# Reading a nanobody interface on a Bacteroides peptidase domain

A cysteine, accompanied by a histidine and bordered by loops rich in glycine and glutamate, marks this site on the Peptidase C58 YopT-type domain-containing protein from Bacteroides. The binder is a 126-residue nanobody. Every structure and every change in binding described here comes from computation, not experiment.

Target sequence: MDEKLLPYFENVNDGGEQSKYLKEFGNEETQGGICLHLSITWLYLWHNSTNKAPNTIWQEMKTPTLIQQIASNQRSYQQYYPNIADNVSLATRNSLHVTGTNAGEIYQITTNALVKSNMLLYVINLEKDHKPVGRHAIAAIATRGRFYLYDPNVGVMSVPMPNMKELIEKIPYIYGKHSLNISQTSVYNIS

Starting nanobody: QVQLVESGGGLVQAGDSLRLSCAASGRTDSIKTMAWFRQAPGKEREFVAAIYWSGGSTYYADSVRGRFTISKDNAKNTVNLRMNSLKSEDTAIYYCAAFVLLGRFSVRNEDVYDYWGQGTQVTVSS

Predicted complex (target, then binder):
């Protein structure tokens, strides 16, 4: 576990990347795309839970059965890619919907989006030496005075809401360790 | 950190076969994809083949499809490239590469890969 991220995990088991719990998924065009359905599933399970903290939902996502279901959703709904709204609606059986979207600097778009909803889905565009190299999906939940951030490469991090900027600024740090710059971030309001 | 060491290069005749190996060490539990690239003298480095560490899906450049086979051994943390029906245009330095992040990344794009070996020379004489 990256020691600079350790203060942001409420439980030691909240850290770690999801890929070691994956078995088999996708074809070459959908490899790595599972991060979208991991992020959607985290929002869906929390939304349908009763009084659970978002990091406890992350612990449930570590089971082989749920990982297999997420991979199945990825395969079933990849035909609607890159339409984020369709993926959200279909993967959650219309329990959740995209209600807005914006793009920009990740802290600013997060603060603006939280005015409208407490569940957010992000798509970040990654580049190296000013060349596009990939895309990644992460999610956030604001609840009970805390901001929770789920990155499938890291786990679930959280801070008290007044400290939200500190946590959001860790996203460029995480990818910067791999010489990756964030070229654009899109946020999707989820309700 | 991941360290990669290639082996198995050498001088062969056209029509021969050769097997390259790449041993990974360090934080090998983080590897998502491993690949082979090659660079001929005076040419840009080009994609040869890739394999997903989990699941084992494979990808090939058109110029080597049907002749080369990429495979992996998770227990030994190695990836292999079996090269059959070698041609003079296969002469190059062959590089092993590894990638360690979840995300939607193109395995054919060399800029994706975080870690590289030092390369092994393959020379095919006619």
């Amino acid at each position: 576990m990256d020691e600079k991220l350790l203060p942001y995990f409420e439980n030691v088991n909240d850290g770690g990347e999801q890929s070691k719990y994956l078995k088999e998924f996708g074809n070459e065009e959908t490899q790595g795309g599972i991060c979208l359905h991991l992020s959607i599933t985290w929002l869906y399970l929390w939304h349908n839970s009763t009084n659970k903290a978002p990091n406890t939902i992350w612990q449930e996502m570590k089971t082989p059965t749920l990982i297999q279901q997420i991979a199945s959703n990825q395969r079933s709904y990849q035909q609607y890619y890159p339409n984020i709204a369709d993926n959200v609606s279909l993967a959650t059986r219309n329990s959740l919907h995209v209600t807005g979207t914006n793009a920009g600097e990740i802290y600013q778009i997060t603060t603006n989006a939280l005015v409208k909803s407490n569940m957010l889905l992000y798509v970040i565009n990654l580049e190296k030496d000013h060349k596009p190299v990939g895309r990644h999906a992460i999610a956030a939940i604001a609840t009970r005075g805390r901001f929770y951030l789920y990155d499938p490469n890291v786990g679930v991090m959280s801070v008290p809401m007044p400290n939200m900027k500190e946590l959001i600024e860790k996203i460029p740090y995480i990818y910067g360790k791999h010489s990756l710059n964030i070229s654009q971030t899109s946020v999707y309001n989820i309700s | 950190q991941v360290q990669l060491v290639e082996s198995g290069g050498g001088l062969v005749q056209a029509g021969d076969s050769l097997r390259l190996s790449c041993a990974a060490s360090g934080r090998t539990d983080s590897i998502k994809t491993m690949a082979w690239f090659r660079q001929a003298p005076g040419k840009e480095r080009e994609f040869v083949a890739a394999i997903y560490w989990s699941g084992g899906s494979t990808y090939y450049a058109d110029s080597v499809r049907g002749r080369f086979t990429i495979s992996k051994d998770n227990a030994k943390n190695t990836v292999n490239l079996r090269m059959n029906s070698l041609k003079s245009e296969d002469t190059a330095i062959y590089y092993c590469a590894a990638f360690v992040l979840l995300g939607r990344f193109s395995v054919r794009n060399e800029d994706v890969y975080d870690y590289w070996g030092q390369g092994t020379q393959v020379t095919v004489s006619s």

Residues are numbered sequentially along each chain, with no antibody numbering scheme. All replacements are in the nanobody, and each design is built from, and compared with, the best design so far.

## Design 1

Q: What does V107R, in CDR3, do to the starting design?

A: Predicted affinity rises, and R107 is kept. Valine makes no steady contact, while the longer arginine just reaches target Q31 and G32. Binder S54 also gains contacts with target L22 and K23, and binder L102 with L22, although binder K32 loses a hydrogen bond. The benefit may come partly from this resettling.

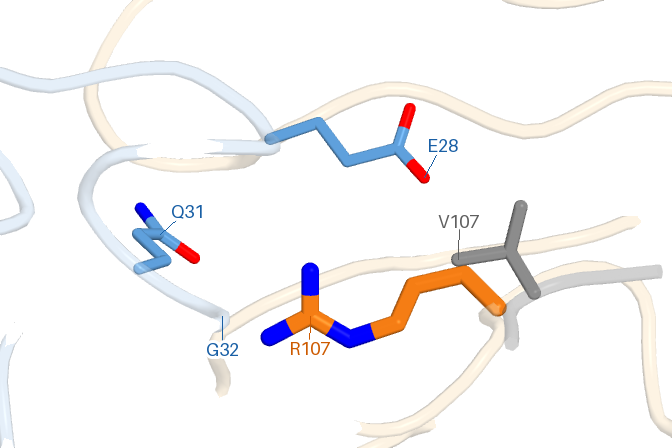
V107R near target E28, Q31 and G32, with the old side chain gray, the new one orange and target residues blue. Dashes in these pictures mark polar contacts in a single prediction; only those that persist from model to model count as bonds in the text.

## Design 2

Q: How do F105E and D111K, both in CDR3, fare together?

A: Computed binding drops sharply, and the model cannot place the nanobody reliably. F105 normally rests against target L126, V133, G134 and L180, a nonpolar patch ill suited to glutamate. D111 lies against target K128, which could repel a lysine. Either replacement could be responsible.

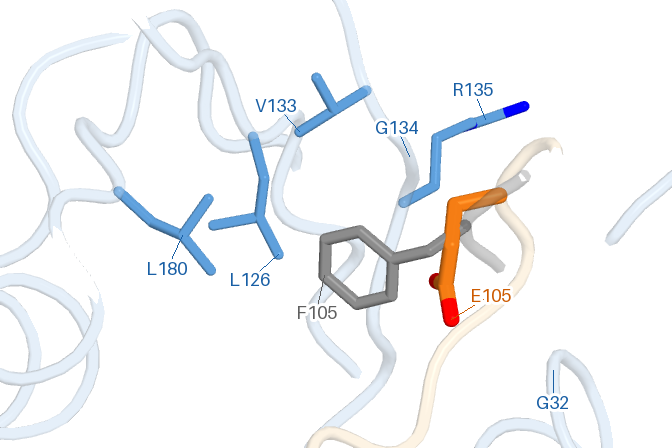
F105E with target L126, V133, G134 and L180.

## Design 3

Q: What follows from D111Y?

A: The design ranks about level, so D111 stays. Aspartate packs against target K128 and hydrogen-bonds through its backbone, whereas tyrosine only grazes K128, K131 and V133. Gains elsewhere, including a salt bridge from binder R108 to target E28, may offset the loss.

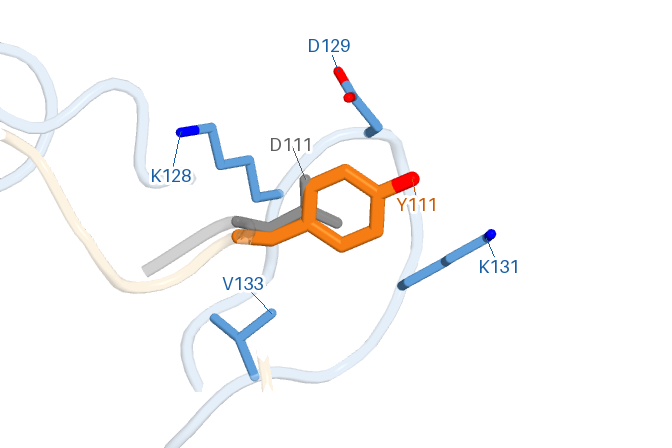
D111Y beside target K128, D129, K131 and V133.

## Design 4

Q: What is the effect of Y52N in CDR2 with L102T in CDR3?

A: The pair scores below the best design so far. N52 hydrogen-bonds to the backbone of target N27 but gives up tyrosine's packing on Q31. T102 keeps the backbone bonds to target H136 and N153 and the contact with P152, but loses L22. Both side chains shrink, so reduced packing is a plausible cause.

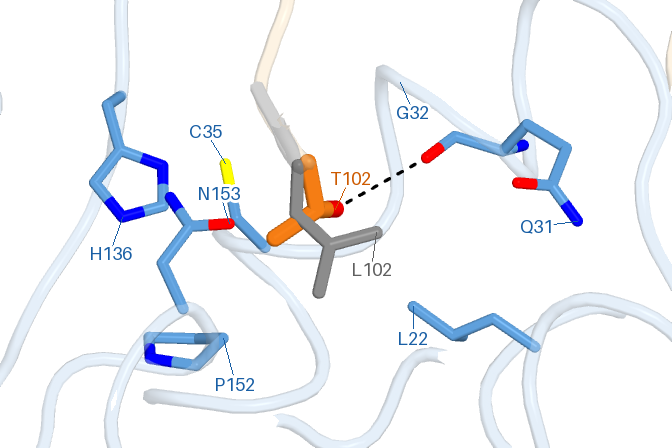
L102T among target L22, H136, P152 and N153.

## Design 5

Q: How does V112P, in CDR3, compare?

A: It ranks far worse, with no trustworthy bound arrangement. Valine only brushes target V133, so that contact hardly explains the result. Proline restricts the backbone and lacks an amide hydrogen, and it may distort the loop.

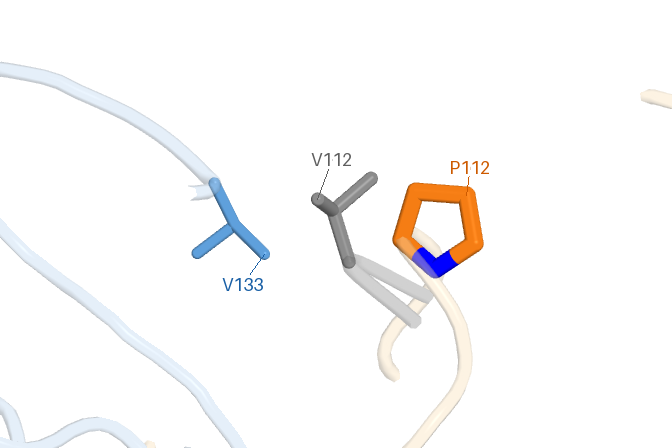
V112P laid onto the earlier design's pose, next to target V133.

## Design 6

Q: What happens with L102G?

A: By the model, the nanobody is much less likely to bind, and its position becomes uncertain. Leucine packs against target L22 and P152 while its backbone bonds to H136 and N153. Glycine removes the side chain and adds flexibility, which probably unsettles those backbone bonds too.

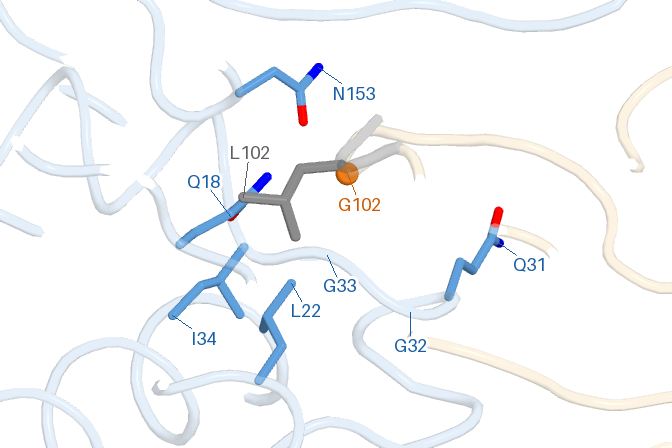
L102G with target L22, G33, I34 and N153.

## Design 7

Q: Where does Y52R leave the design?

A: Predicted affinity falls. Arginine forms a salt bridge with target E24, but tyrosine's packing on N27 and Q31 disappears, as does a backbone bond from binder D29 to target S19. A new charge pair apparently does not make up for the ring's fit against this loop.

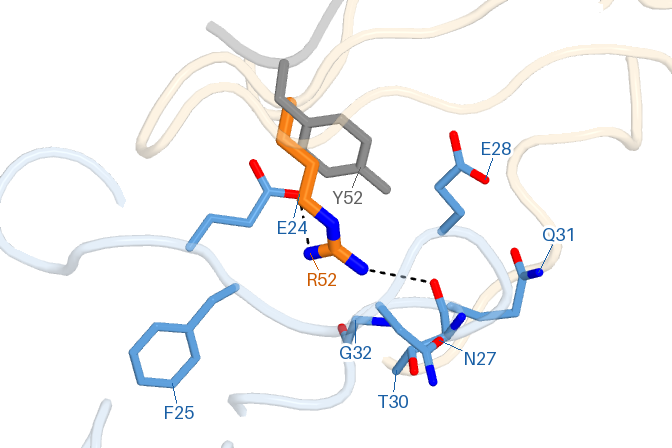
Y52R near target E24, N27 and Q31.

## Design 8

Q: What comes of D29E in CDR1 with R104W in CDR3?

A: Computed binding goes up substantially, and both replacements are carried forward. R104 packs on target G32 and Y81. Tryptophan instead spreads across G33, C35, L36, R135, H136 and A137, keeping the backbone bond to R135. Binder D29 sits close to the like charge of target E17, while E29 only skims E17 and S19.

Binder R107 and R108 also gain salt bridges to target E24 and E28. The broad ring contact looks important, but relief of repulsion may help too, and neither replacement is tested alone.

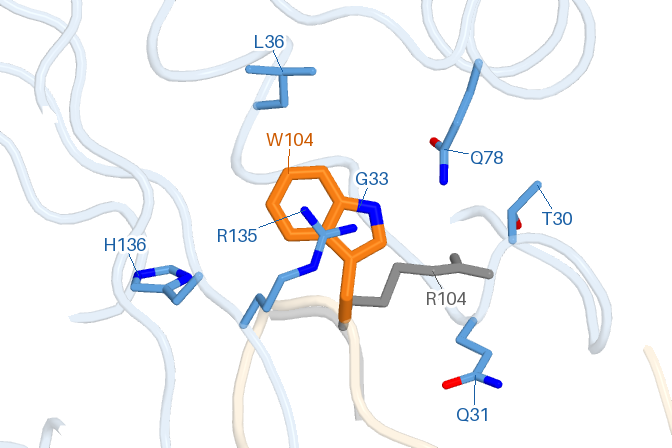
R104W among target G33, L36, R135 and H136.

## Design 9

Q: How does Y52R fare alongside F105I?

A: This design scores far below the best so far. R52 trades tyrosine's contact with target G26 for packing on E24 and Q31 and hydrogen bonds to the backbone of F25, G26 and N27. I105 retains only target L126, losing V133, G134, L180 and a backbone bond to Q31. Isoleucine seems too compact for this patch, although Y52R also lowers predicted affinity by itself in design 7.

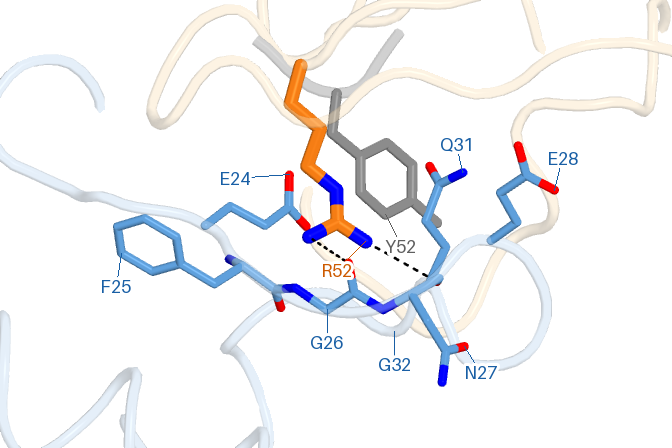
Y52R along target E24, F25, G26, N27 and Q31.

## Design 10

Q: What do L102T and R108N, both in CDR3, do?

A: The design ranks worse. T102 preserves leucine's contacts and adds a hydrogen bond to the backbone of target I34. N108, however, loses arginine's salt bridge to target E28 and finds no steady partner. Binder F105 and R107 also lose their bonds to target Q31. The missing charge is a reasonable suspect, but threonine may contribute.

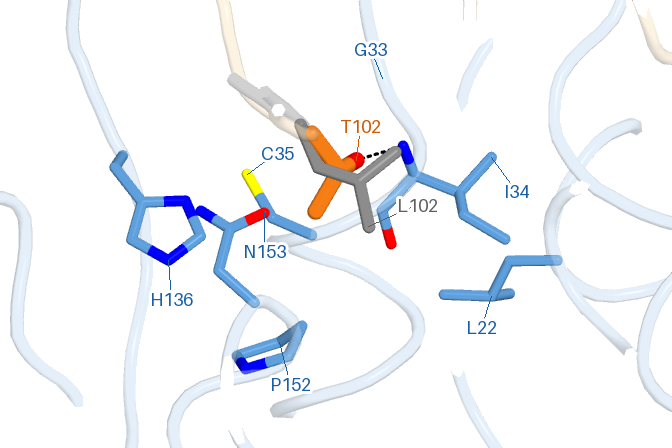
L102T near target I34, H136, P152 and N153.

## Design 11

Q: What is the result of D111N?

A: Predicted affinity goes down. Here aspartate forms a salt bridge with target K131 and holds K128 through packing and a backbone bond. Neutral asparagine merely brushes K128 and V133, and binder R107 loses its bridge to target E24. Charge probably helps in this setting, though the level result for tyrosine in design 3 suggests it is not always needed.

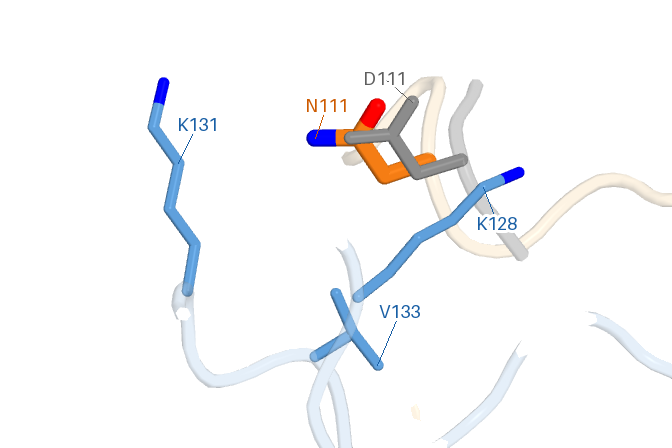
D111N beside target K128, K131 and V133.

## Design 12

Q: How does Y59W in CDR2 work with R107Q?

A: Computed binding falls steeply. W59 keeps tyrosine's packing on target E28 and extends to N27. Q107 has no lasting contact, giving up arginine's salt bridge to target E24 and hydrogen bond to the Q31 backbone. Those losses offer the readier explanation, but the larger ring is not tested separately.

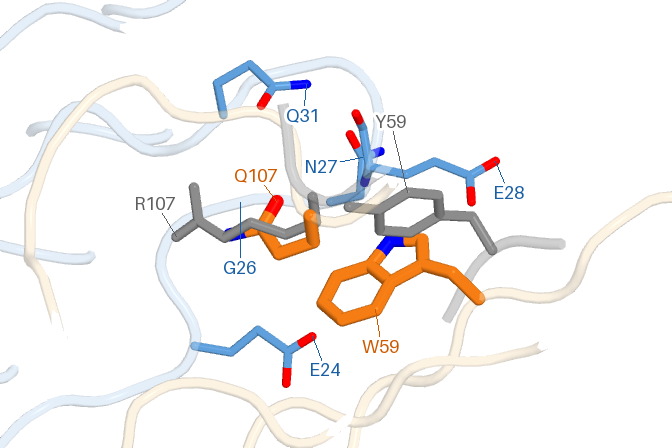
Y59W and R107Q with target E24, N27, E28 and Q31.

## Design 13

Q: What does S30F, in CDR1, change?

A: It scores above the best design so far and is kept. Serine scarcely reaches target S19, whereas phenylalanine lies across E17, S19 and K20. Even charged residues have carbon stretches that a ring can rest on. The added packing may steady CDR1, since binder R27 gains a salt bridge to target E17 and binder K32 bonds to the backbone of S19 and L22.

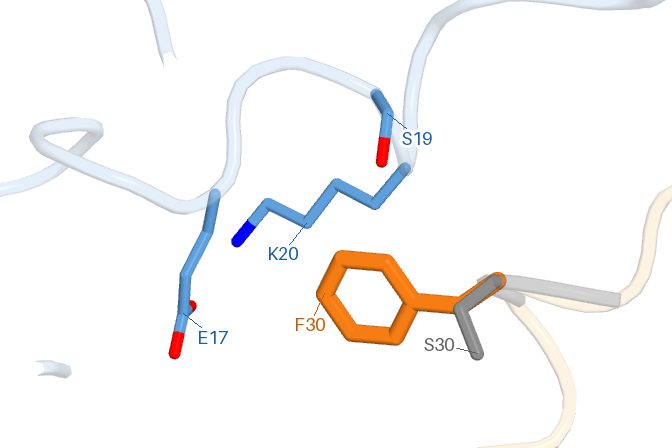
S30F with target E17, S19 and K20.

## Design 14

Q: How does R107N compare?

A: The model makes binding much less likely. Short, neutral asparagine holds neither target E24 nor the Q31 backbone. CDR1 loosens too, losing contacts with target E17 and K20. Taken with the valine and glutamine designs, this suggests that position 107 benefits from both reach and positive charge.

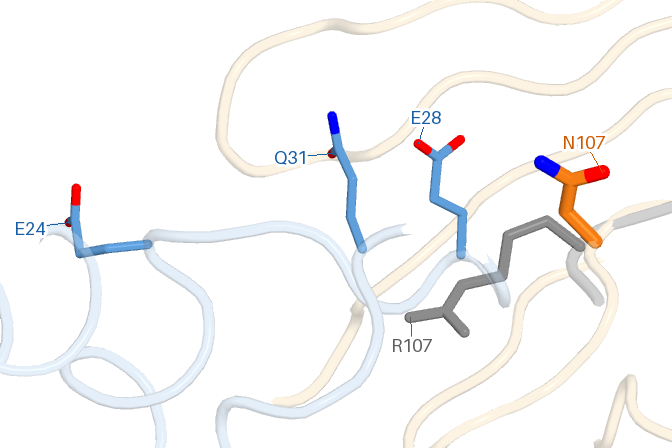
R107N near target E24, E28 and Q31.

## Design 15

Q: What follows from G55R in CDR2 with D111I?

A: Predicted affinity falls a long way, and no dependable complex emerges. G55 lies just within reach of target F25, and D111 packs on target K128. Arginine might strain a turn that needs glycine, and isoleucine offers no charge to the nearby lysines. The contacts cannot settle which matters more.

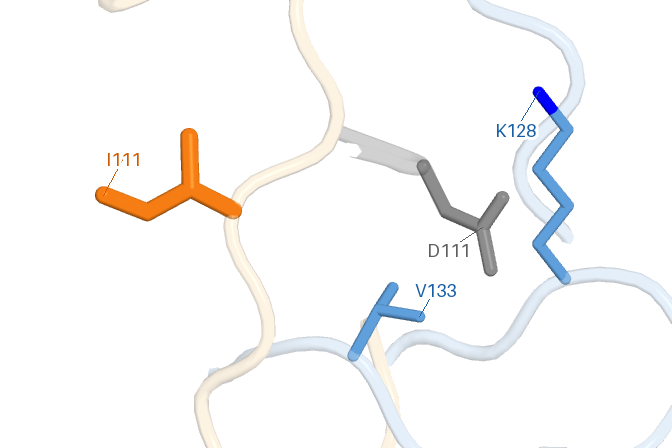
D111I laid onto the earlier design's pose, beside target K128 and V133.

## Design 16

Q: What is the effect of G103E, in CDR3?

A: The design ranks far worse, and the model finds no convincing placement. The backbone of G103 hydrogen-bonds to target E24 and G33, a close approach that probably leaves little room for a side chain. Glutamate would also bring negative charge near E24.

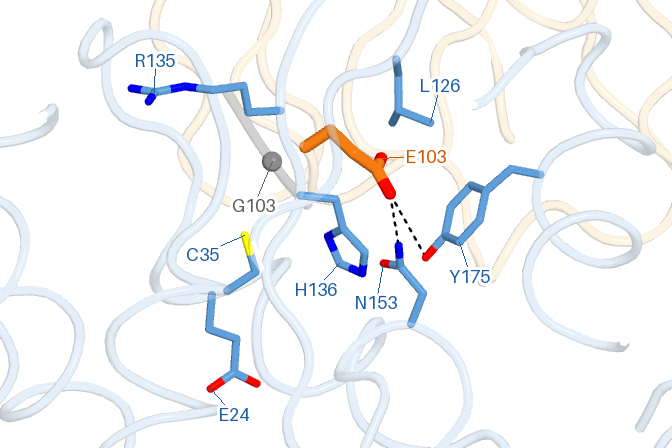
G103E among target E24, C35, H136 and N153.

## Design 17

Q: What does S106L, in CDR3, do?

A: Computed binding goes down. Serine lightly touches target Q31 and V133, while leucine packs on Q31. The contacts do not explain the decline, so added packing alone is no guarantee of a better prediction.

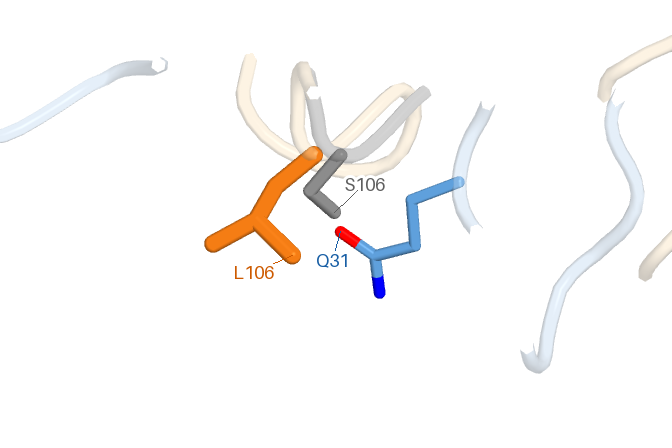
S106L next to target Q31.

## The best design and what the target favors

Design 13 is the best overall. It carries D29E, S30F, R104W and V107R, ranks far better than the start and has a confidently predicted interface.

Final nanobody: QVQLVESGGGLVQAGDSLRLSCAASGRTEFIKTMAWFRQAPGKEREFVAAIYWSGGSTYYADSVRGRFTISKDNAKNTVNLRMNSLKSEDTAIYYCAAFVLLGWFSRRNEDVYDYWGQGTQVTVSS

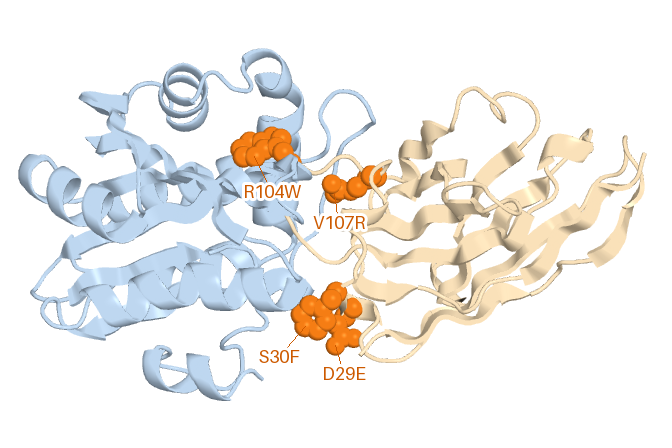
The whole final complex, with the target pale blue, the binder pale orange and side chains that differ from the start as orange spheres.

The predictions favor an interface centered on CDR3. Leucine at 102 packs on target L22 and P152, and glycine at 103 allows close backbone bonding. Large aromatic side chains follow: W104 against target C35, L36 and H136, and F105 over L126, V133 and L180.

Around this core, the models favor arginine at 107, and probably 108, facing target E24 and E28. Aspartate suits 111, near the target's lysines, although tyrosine is tolerated in an earlier design. Rings also suit binder position 30, against target E17 to K20, and position 52, along E24 to N27.

The predictions argue against glycine at 102, glutamate at 103, neutral amides at 107, proline at 112, arginine at 52 and leucine at 106. Losing the ring at 105 also looks unfavorable, though that evidence comes only from paired replacements.